Scientist: The target is the bacterial phosphohistidine phosphatase SixA: MDLILWRHAEAHDSSPDMARELTPKGKKQAEKVAAFLHRQLSPDARVLVSPATRTRQTADAYTDHYTLAPGIAPGASAHAVLQAAHWPNAEDAVLIVGHQPTLGAVAALLLGSTEPSLSFKKGALWWFSRRERDEFAQTTLRLVITPDLL

The starting design is a 65-residue minibinder: SPPFEFDLKFDPKTAKEAEERVIEILNHIKKHIEYIDDDQLKTLFQLVRVFYDNYKRYKKEEAQQ

Where do they meet?

Colleague: An extended binder loop pairs with a target strand, making backbone hydrogen bonds to the target's T139, L141, R142 and V144. From that loop, binder residues F4, F6 and F10 rest on a largely hydrophobic surface. The binder's second helix covers an adjoining patch around the target's L111, L118 and W126. All structures and binding outcomes here are computed, with no measurements behind them. Each candidate is built from and compared with the baseline, the best design so far.

Scientist: The binder's L8 shares a backbone hydrogen bond with the target's L141. Does L8M compromise binding?

Colleague: Yes, it is predicted to, and the complex has no reliable modelled arrangement. Methionine offers the same backbone groups, so that bond doesn't explain the loss.

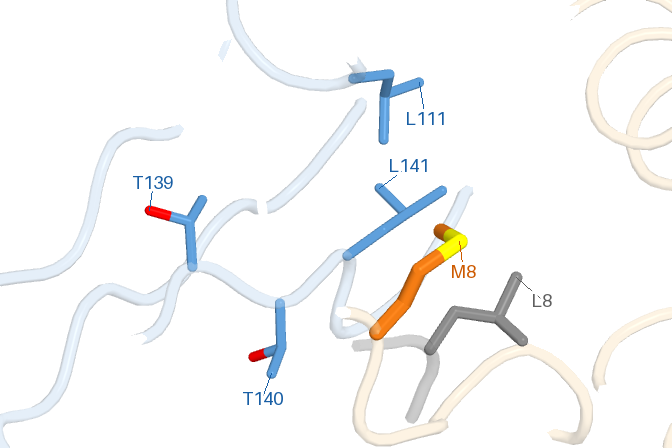
L8M near target residues L111, T139, T140 and L141, with the old side chain gray, the new one orange and the target's residues blue. Each close-up shows one of several predicted models, with close polar atoms joined by dashes; only those that persist from model to model count as bonds in the text.

Scientist: In the binder's second helix, L47 rests against the target's W126 and L141. Is complex formation favoured or disfavoured by L47W?

Colleague: Disfavoured in the prediction, with the binder's placement uncertain. The large indole may not fit where leucine sits.

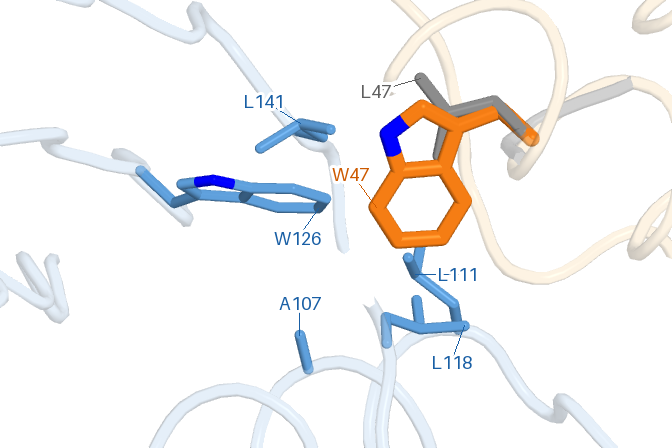
L47W overlaid on the baseline pose, with target residues A107, L111, L118, W126 and L141.

Scientist: Back at L8, whose backbone pairs with the target's L141, is the L8Q candidate a tighter or a looser binder?

Colleague: Looser, as computed, and no dependable contacts emerge. Since both methionine and glutamine fall short, leucine's branched, nonpolar shape may help set the loop's conformation.

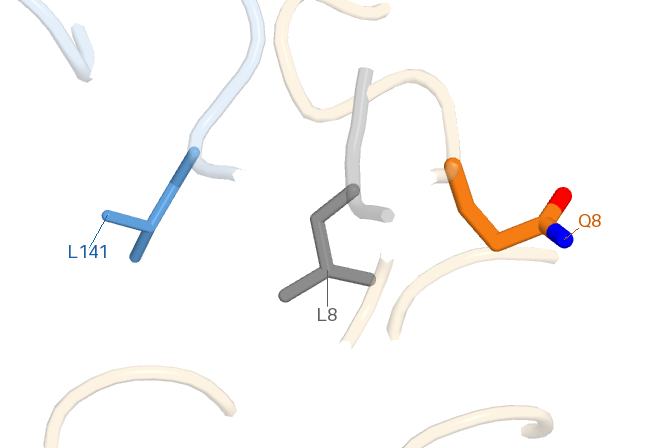
L8Q beside the target's L141.

Scientist: The binder's F4 touches the target's F36, I145 and L149, and pairs with the V144 backbone. Does F4D compromise binding?

Colleague: Yes, predicted binding weakens, and the model settles on no clear complex. Aspartate removes the ring and puts a charge by nonpolar side chains, which probably offer little in return for the water it must shed.

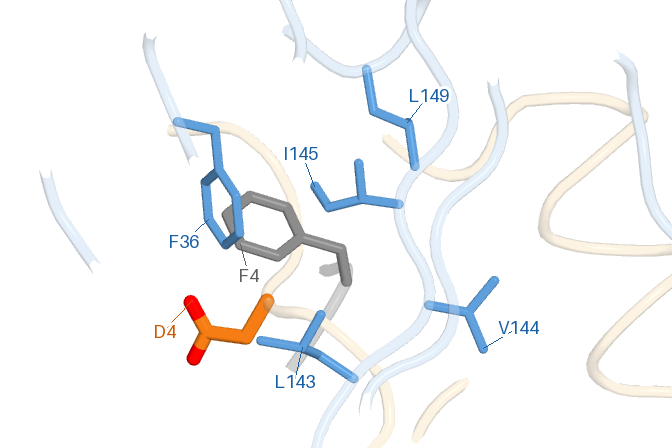
F4D overlaid on the baseline pose, with target residues F36, L143, V144, I145 and L149.

Scientist: At that same hydrophobic patch, is complex formation favoured or disfavoured by F4Y?

Colleague: Favoured, by prediction, so F4Y enters the baseline. Tyrosine keeps the contacts with the target's F36 and I145 and the bond to V144, but leaves L149. Elsewhere, the binder's D7 gains a backbone hydrogen bond with the target's R142, while the binder's K42 loses its bond to the target's S119. The ring may preserve the packing while seating the loop better along the strand; the hydroxyl has no evident partner.

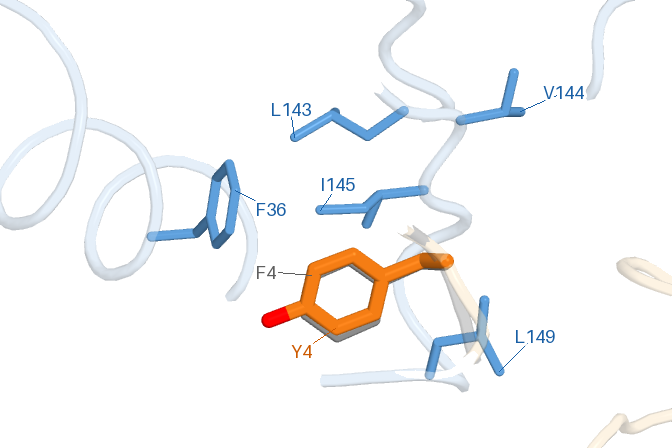
F4Y among target residues F36, L143, V144, I145 and L149.

Scientist: L47M replaces the helix leucine lying against the target's W126 and L141. Relative to the new baseline, is it tighter or looser?

Colleague: It is expected to be looser, and its docking is unresolved. Methionine is close to leucine in size, so bulk alone seems an incomplete account of this position. Shape probably matters too.

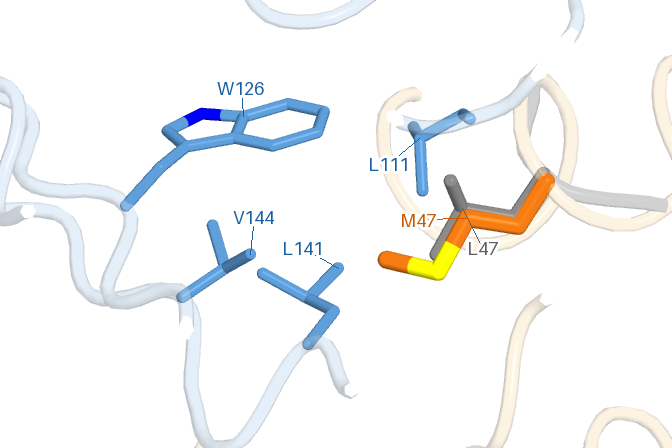
L47M with target residues L111, W126, L141 and V144.

Scientist: The binder's K9 lies in the loop against the target's Q138 and T140. Does K9P compromise binding?

Colleague: No, predicted binding roughly matches the baseline, which keeps K9. Proline touches Q138 but loses T140. It cannot donate a backbone hydrogen bond, but K9 makes none with the target, which may explain the tolerance.

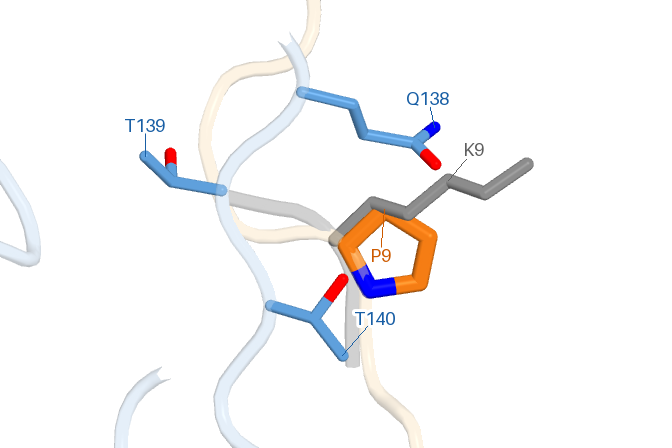
K9P beside target residues Q138, T139 and T140.

Scientist: Consider L47F+R49Y+F51Y, all in the second helix. L47 meets the target's W126 and L141, R49 has no lasting partner there, and F51 only grazes the target's L111. Is complex formation favoured or disfavoured?

Colleague: Strongly disfavoured in the prediction, leaving no trustworthy picture of the interface. A ring at 47 may fit poorly, in keeping with L47W, but the loss can't be assigned to any single mutation.

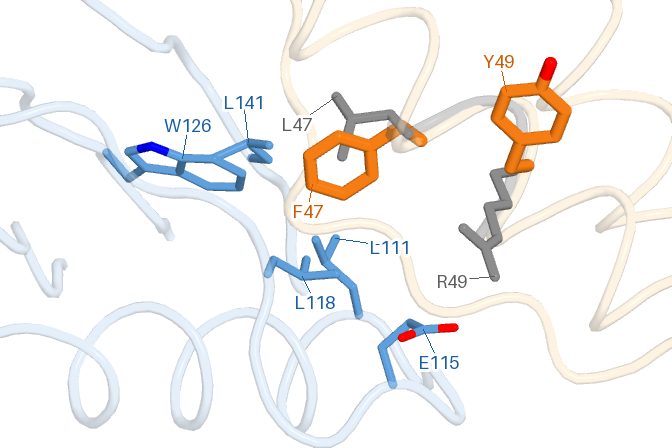
L47F+R49Y overlaid on the baseline pose, with target residues L111, E115, L118, W126 and L141.

Scientist: On that helix, Q46 contacts the target's L118 and S119 and hydrogen-bonds to the S119 backbone. Is Q46M tighter or looser?

Colleague: Neither; computed affinity is about level, and Q46 stays. Methionine gives up the hydrogen bond, retains both neighbours and reaches the target's W126. Extra nonpolar contact plausibly offsets the lost bond.

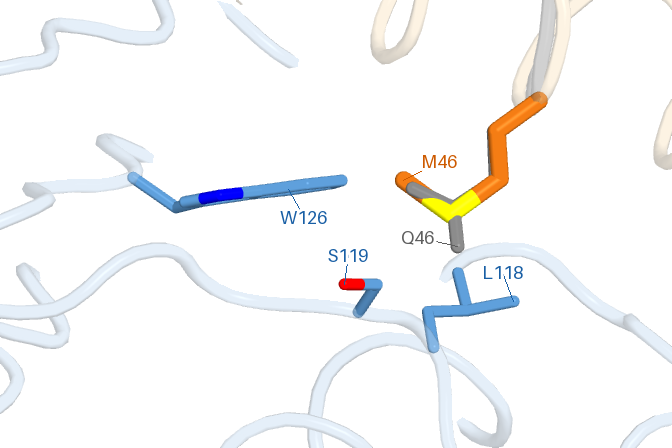
Q46M with target residues L118, S119 and W126.

Scientist: A turn further along, V50 nestles against the target's L111, S113 and L118. Does V50Y compromise binding?

Colleague: Yes, severely, according to the prediction, and the binder can't be placed with confidence. Tyrosine is much longer than valine and may push the helix off the surface.

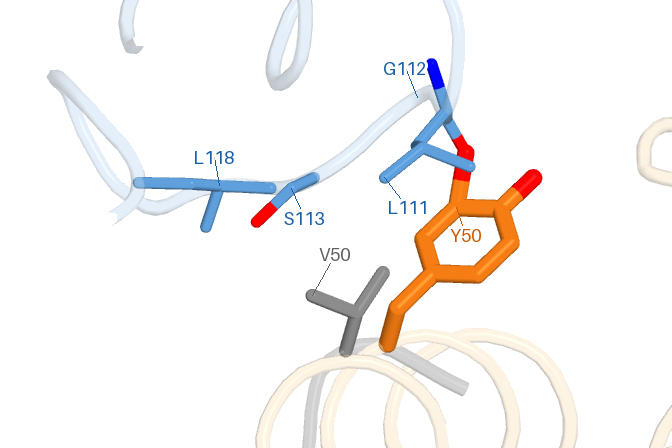
V50Y with target residues L111, G112, S113 and L118.

Scientist: Returning to the binder's K9, beside the target's Q138 and T140, is complex formation favoured or disfavoured by K9Y?

Colleague: Neither; modelled formation is essentially unaffected, so the baseline stands. Tyrosine touches only Q138, and the binder's V50 loses contact with the target's L111. With lysine, proline and tyrosine faring alike, this side chain probably contributes little.

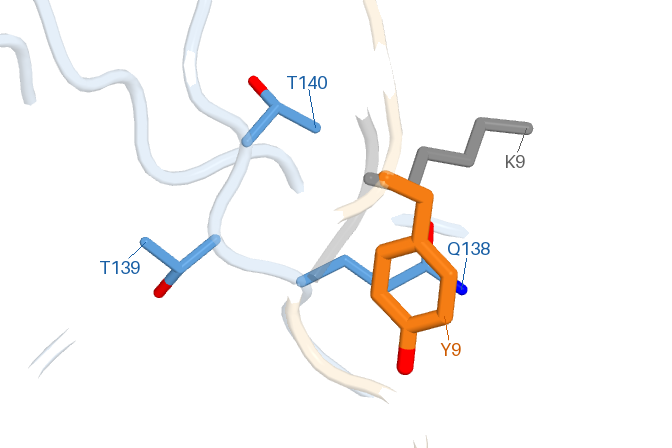
K9Y beside target residues Q138, T139 and T140.

Scientist: Q46Y replaces the glutamine that meets the target's L118 and bonds to S119. Is that candidate tighter or looser?

Colleague: Far looser, by prediction, with no well-defined bound structure. Methionine loses the hydrogen bond without apparent cost, so the likelier problem is a broad, rigid ring where a flexible chain fits.

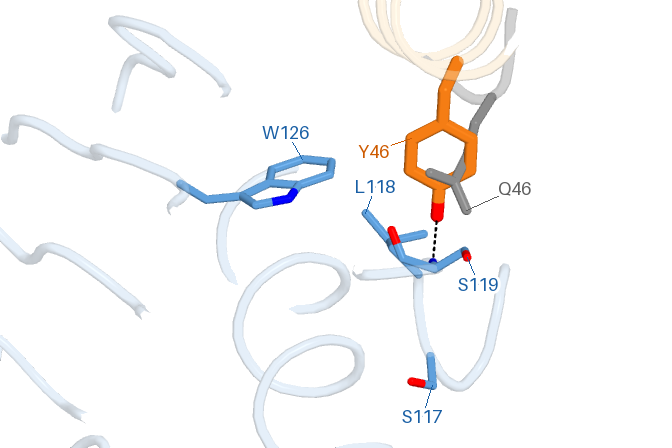
Q46Y with target residues S117, L118, S119 and W126.

Scientist: Does L8S, at the loop position paired with the target's L141, compromise binding?

Colleague: Yes, the predicted loss is large, and the binding geometry is uncertain. Serine removes most of the side chain and fares worse than its baseline by a wide margin. That fits a shaping role for leucine, though the contacts don't establish one.

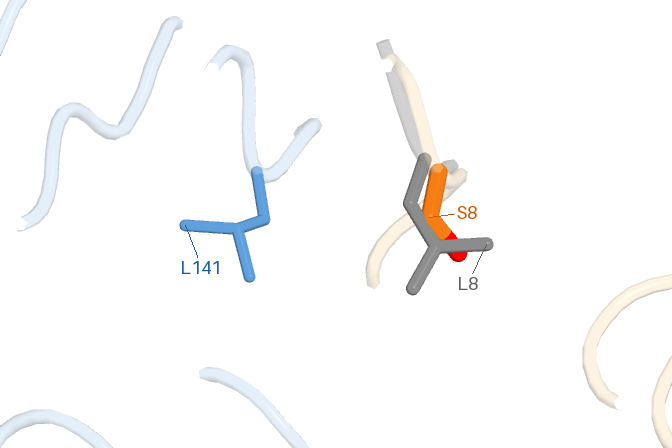
L8S beside the target's L141.

Scientist: The binder's F10 reaches from the loop to the target's L110, L111, F128, T139, T140 and L141, with a backbone bond to T139. Is complex formation favoured or disfavoured by F10L?

Colleague: Strongly favoured, as computed, and F10L joins the baseline. Leucine drops L110 and L141, keeps the rest, and adds a hydrogen bond from its backbone to the target's Q138. The binder's D7 gains a backbone bond with the target's L141, and its L47 reaches L111, although its K9 leaves T140. A smaller hydrophobic side chain may let the loop and helix settle closer.

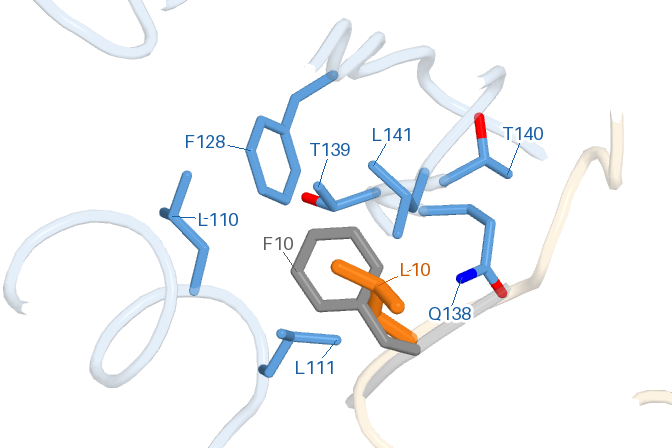
F10L among target residues L110, L111, F128 and Q138 through L141.

Scientist: Take F6L+L10I+K42D. In the loop, F6 touches the target's L141, L143 and V144 and pairs with R142, while L10 sits as you describe. K42, in the helix, now has no stable target contact. Tighter or looser?

Colleague: Tighter in the prediction, and all three mutations carry forward. L6 retains its backbone bond and loses only L143. I10 regains the target's L110, giving up T140 and the Q138 bond. D42 forms a salt bridge with the target's K121, as the binder's D39 loses its own. The binder's Y4 also reaches the target's L143 and L150, and its D11 bonds to the T139 backbone, while its E5 and D37 leave L143 and L149, respectively. Better loop fit and the relocated charge pair could both help, but their effects aren't separated.

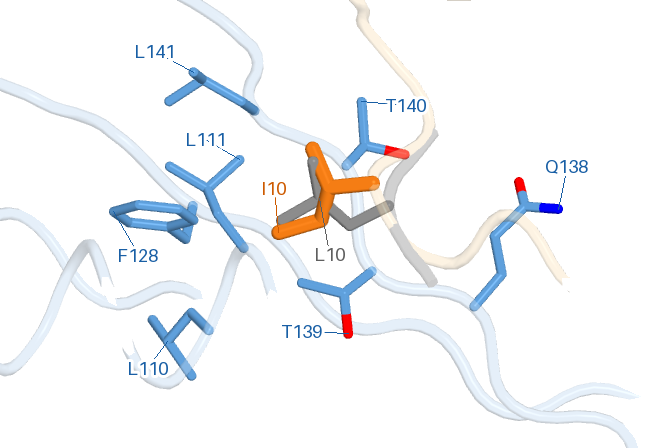
L10I among target residues L110, L111, F128 and Q138 through L141.

Scientist: The binder's Y35, in the loop before the second helix, just brushes the target's L149. Does Y35Q compromise binding?

Colleague: No, it is predicted to be about equal, and Y35 stays. Glutamine makes the same glancing contact, suggesting that the ring adds little at this rim.

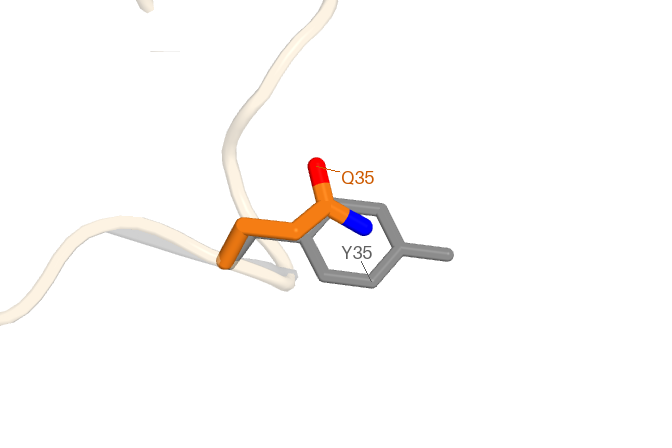
Y35Q, with no target residue near enough to be drawn.

Scientist: What about D7N+I10M+D42Q? D7 pairs with the target's L141 and R142 backbone, I10 contacts its L110, L111, F128 and T139, and D42 bridges to its K121. Is complex formation favoured or disfavoured?

Colleague: Disfavoured, as modelled, so the baseline holds. N7 keeps the backbone bonds, M10 additionally reaches the target's T140 and L141, and Q42 trades the salt bridge for a hydrogen bond. The binder's D11 loses its bond to T139, and its F51 leaves L111. The missing charge pair or methionine's flexibility could be responsible, but neither is isolated.

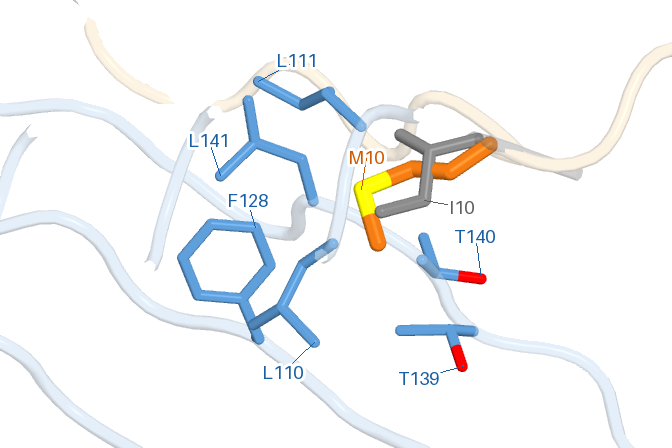
I10M among target residues L110, L111, F128, T139, T140 and L141.

Scientist: Which design comes out best overall?

Colleague: The one carrying F4Y+F6L+F10I+K42D relative to the start. It is predicted to bind far better, with a confidently modelled interface. Its sequence is: SPPYELDLKIDPKTAKEAEERVIEILNHIKKHIEYIDDDQLDTLFQLVRVFYDNYKRYKKEEAQQ

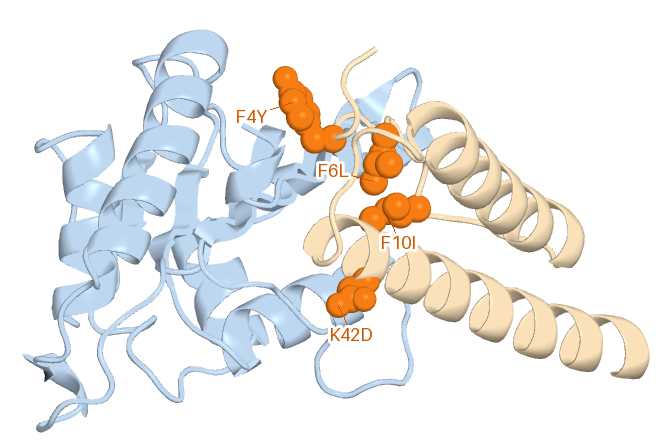
The whole final complex, with the target pale blue, the binder pale orange and side chains that differ from the start as orange spheres.

Scientist: So what does this target want from a binder?

Colleague: The predictions favour a loop whose backbone pairs along the target's T139 to V144. They prefer tyrosine at binder position 4, against the target's F36 and I145, and leucine at 8. Position 10 suits a branched aliphatic side chain near the target's L111 and F128: leucine clearly surpasses phenylalanine, and isoleucine does well in combination with L6 and with D42 facing the target's K121.

On the helix, they favour leucine at 47 against the target's W126 and L141, compact valine at 50, and flexible glutamine or methionine at 46. Positions 9 and 35 tolerate the substitutions tried. They argue against aspartate at 4, replacing L8 or L47 even with methionine, and bulky rings at 46, 47 or 50.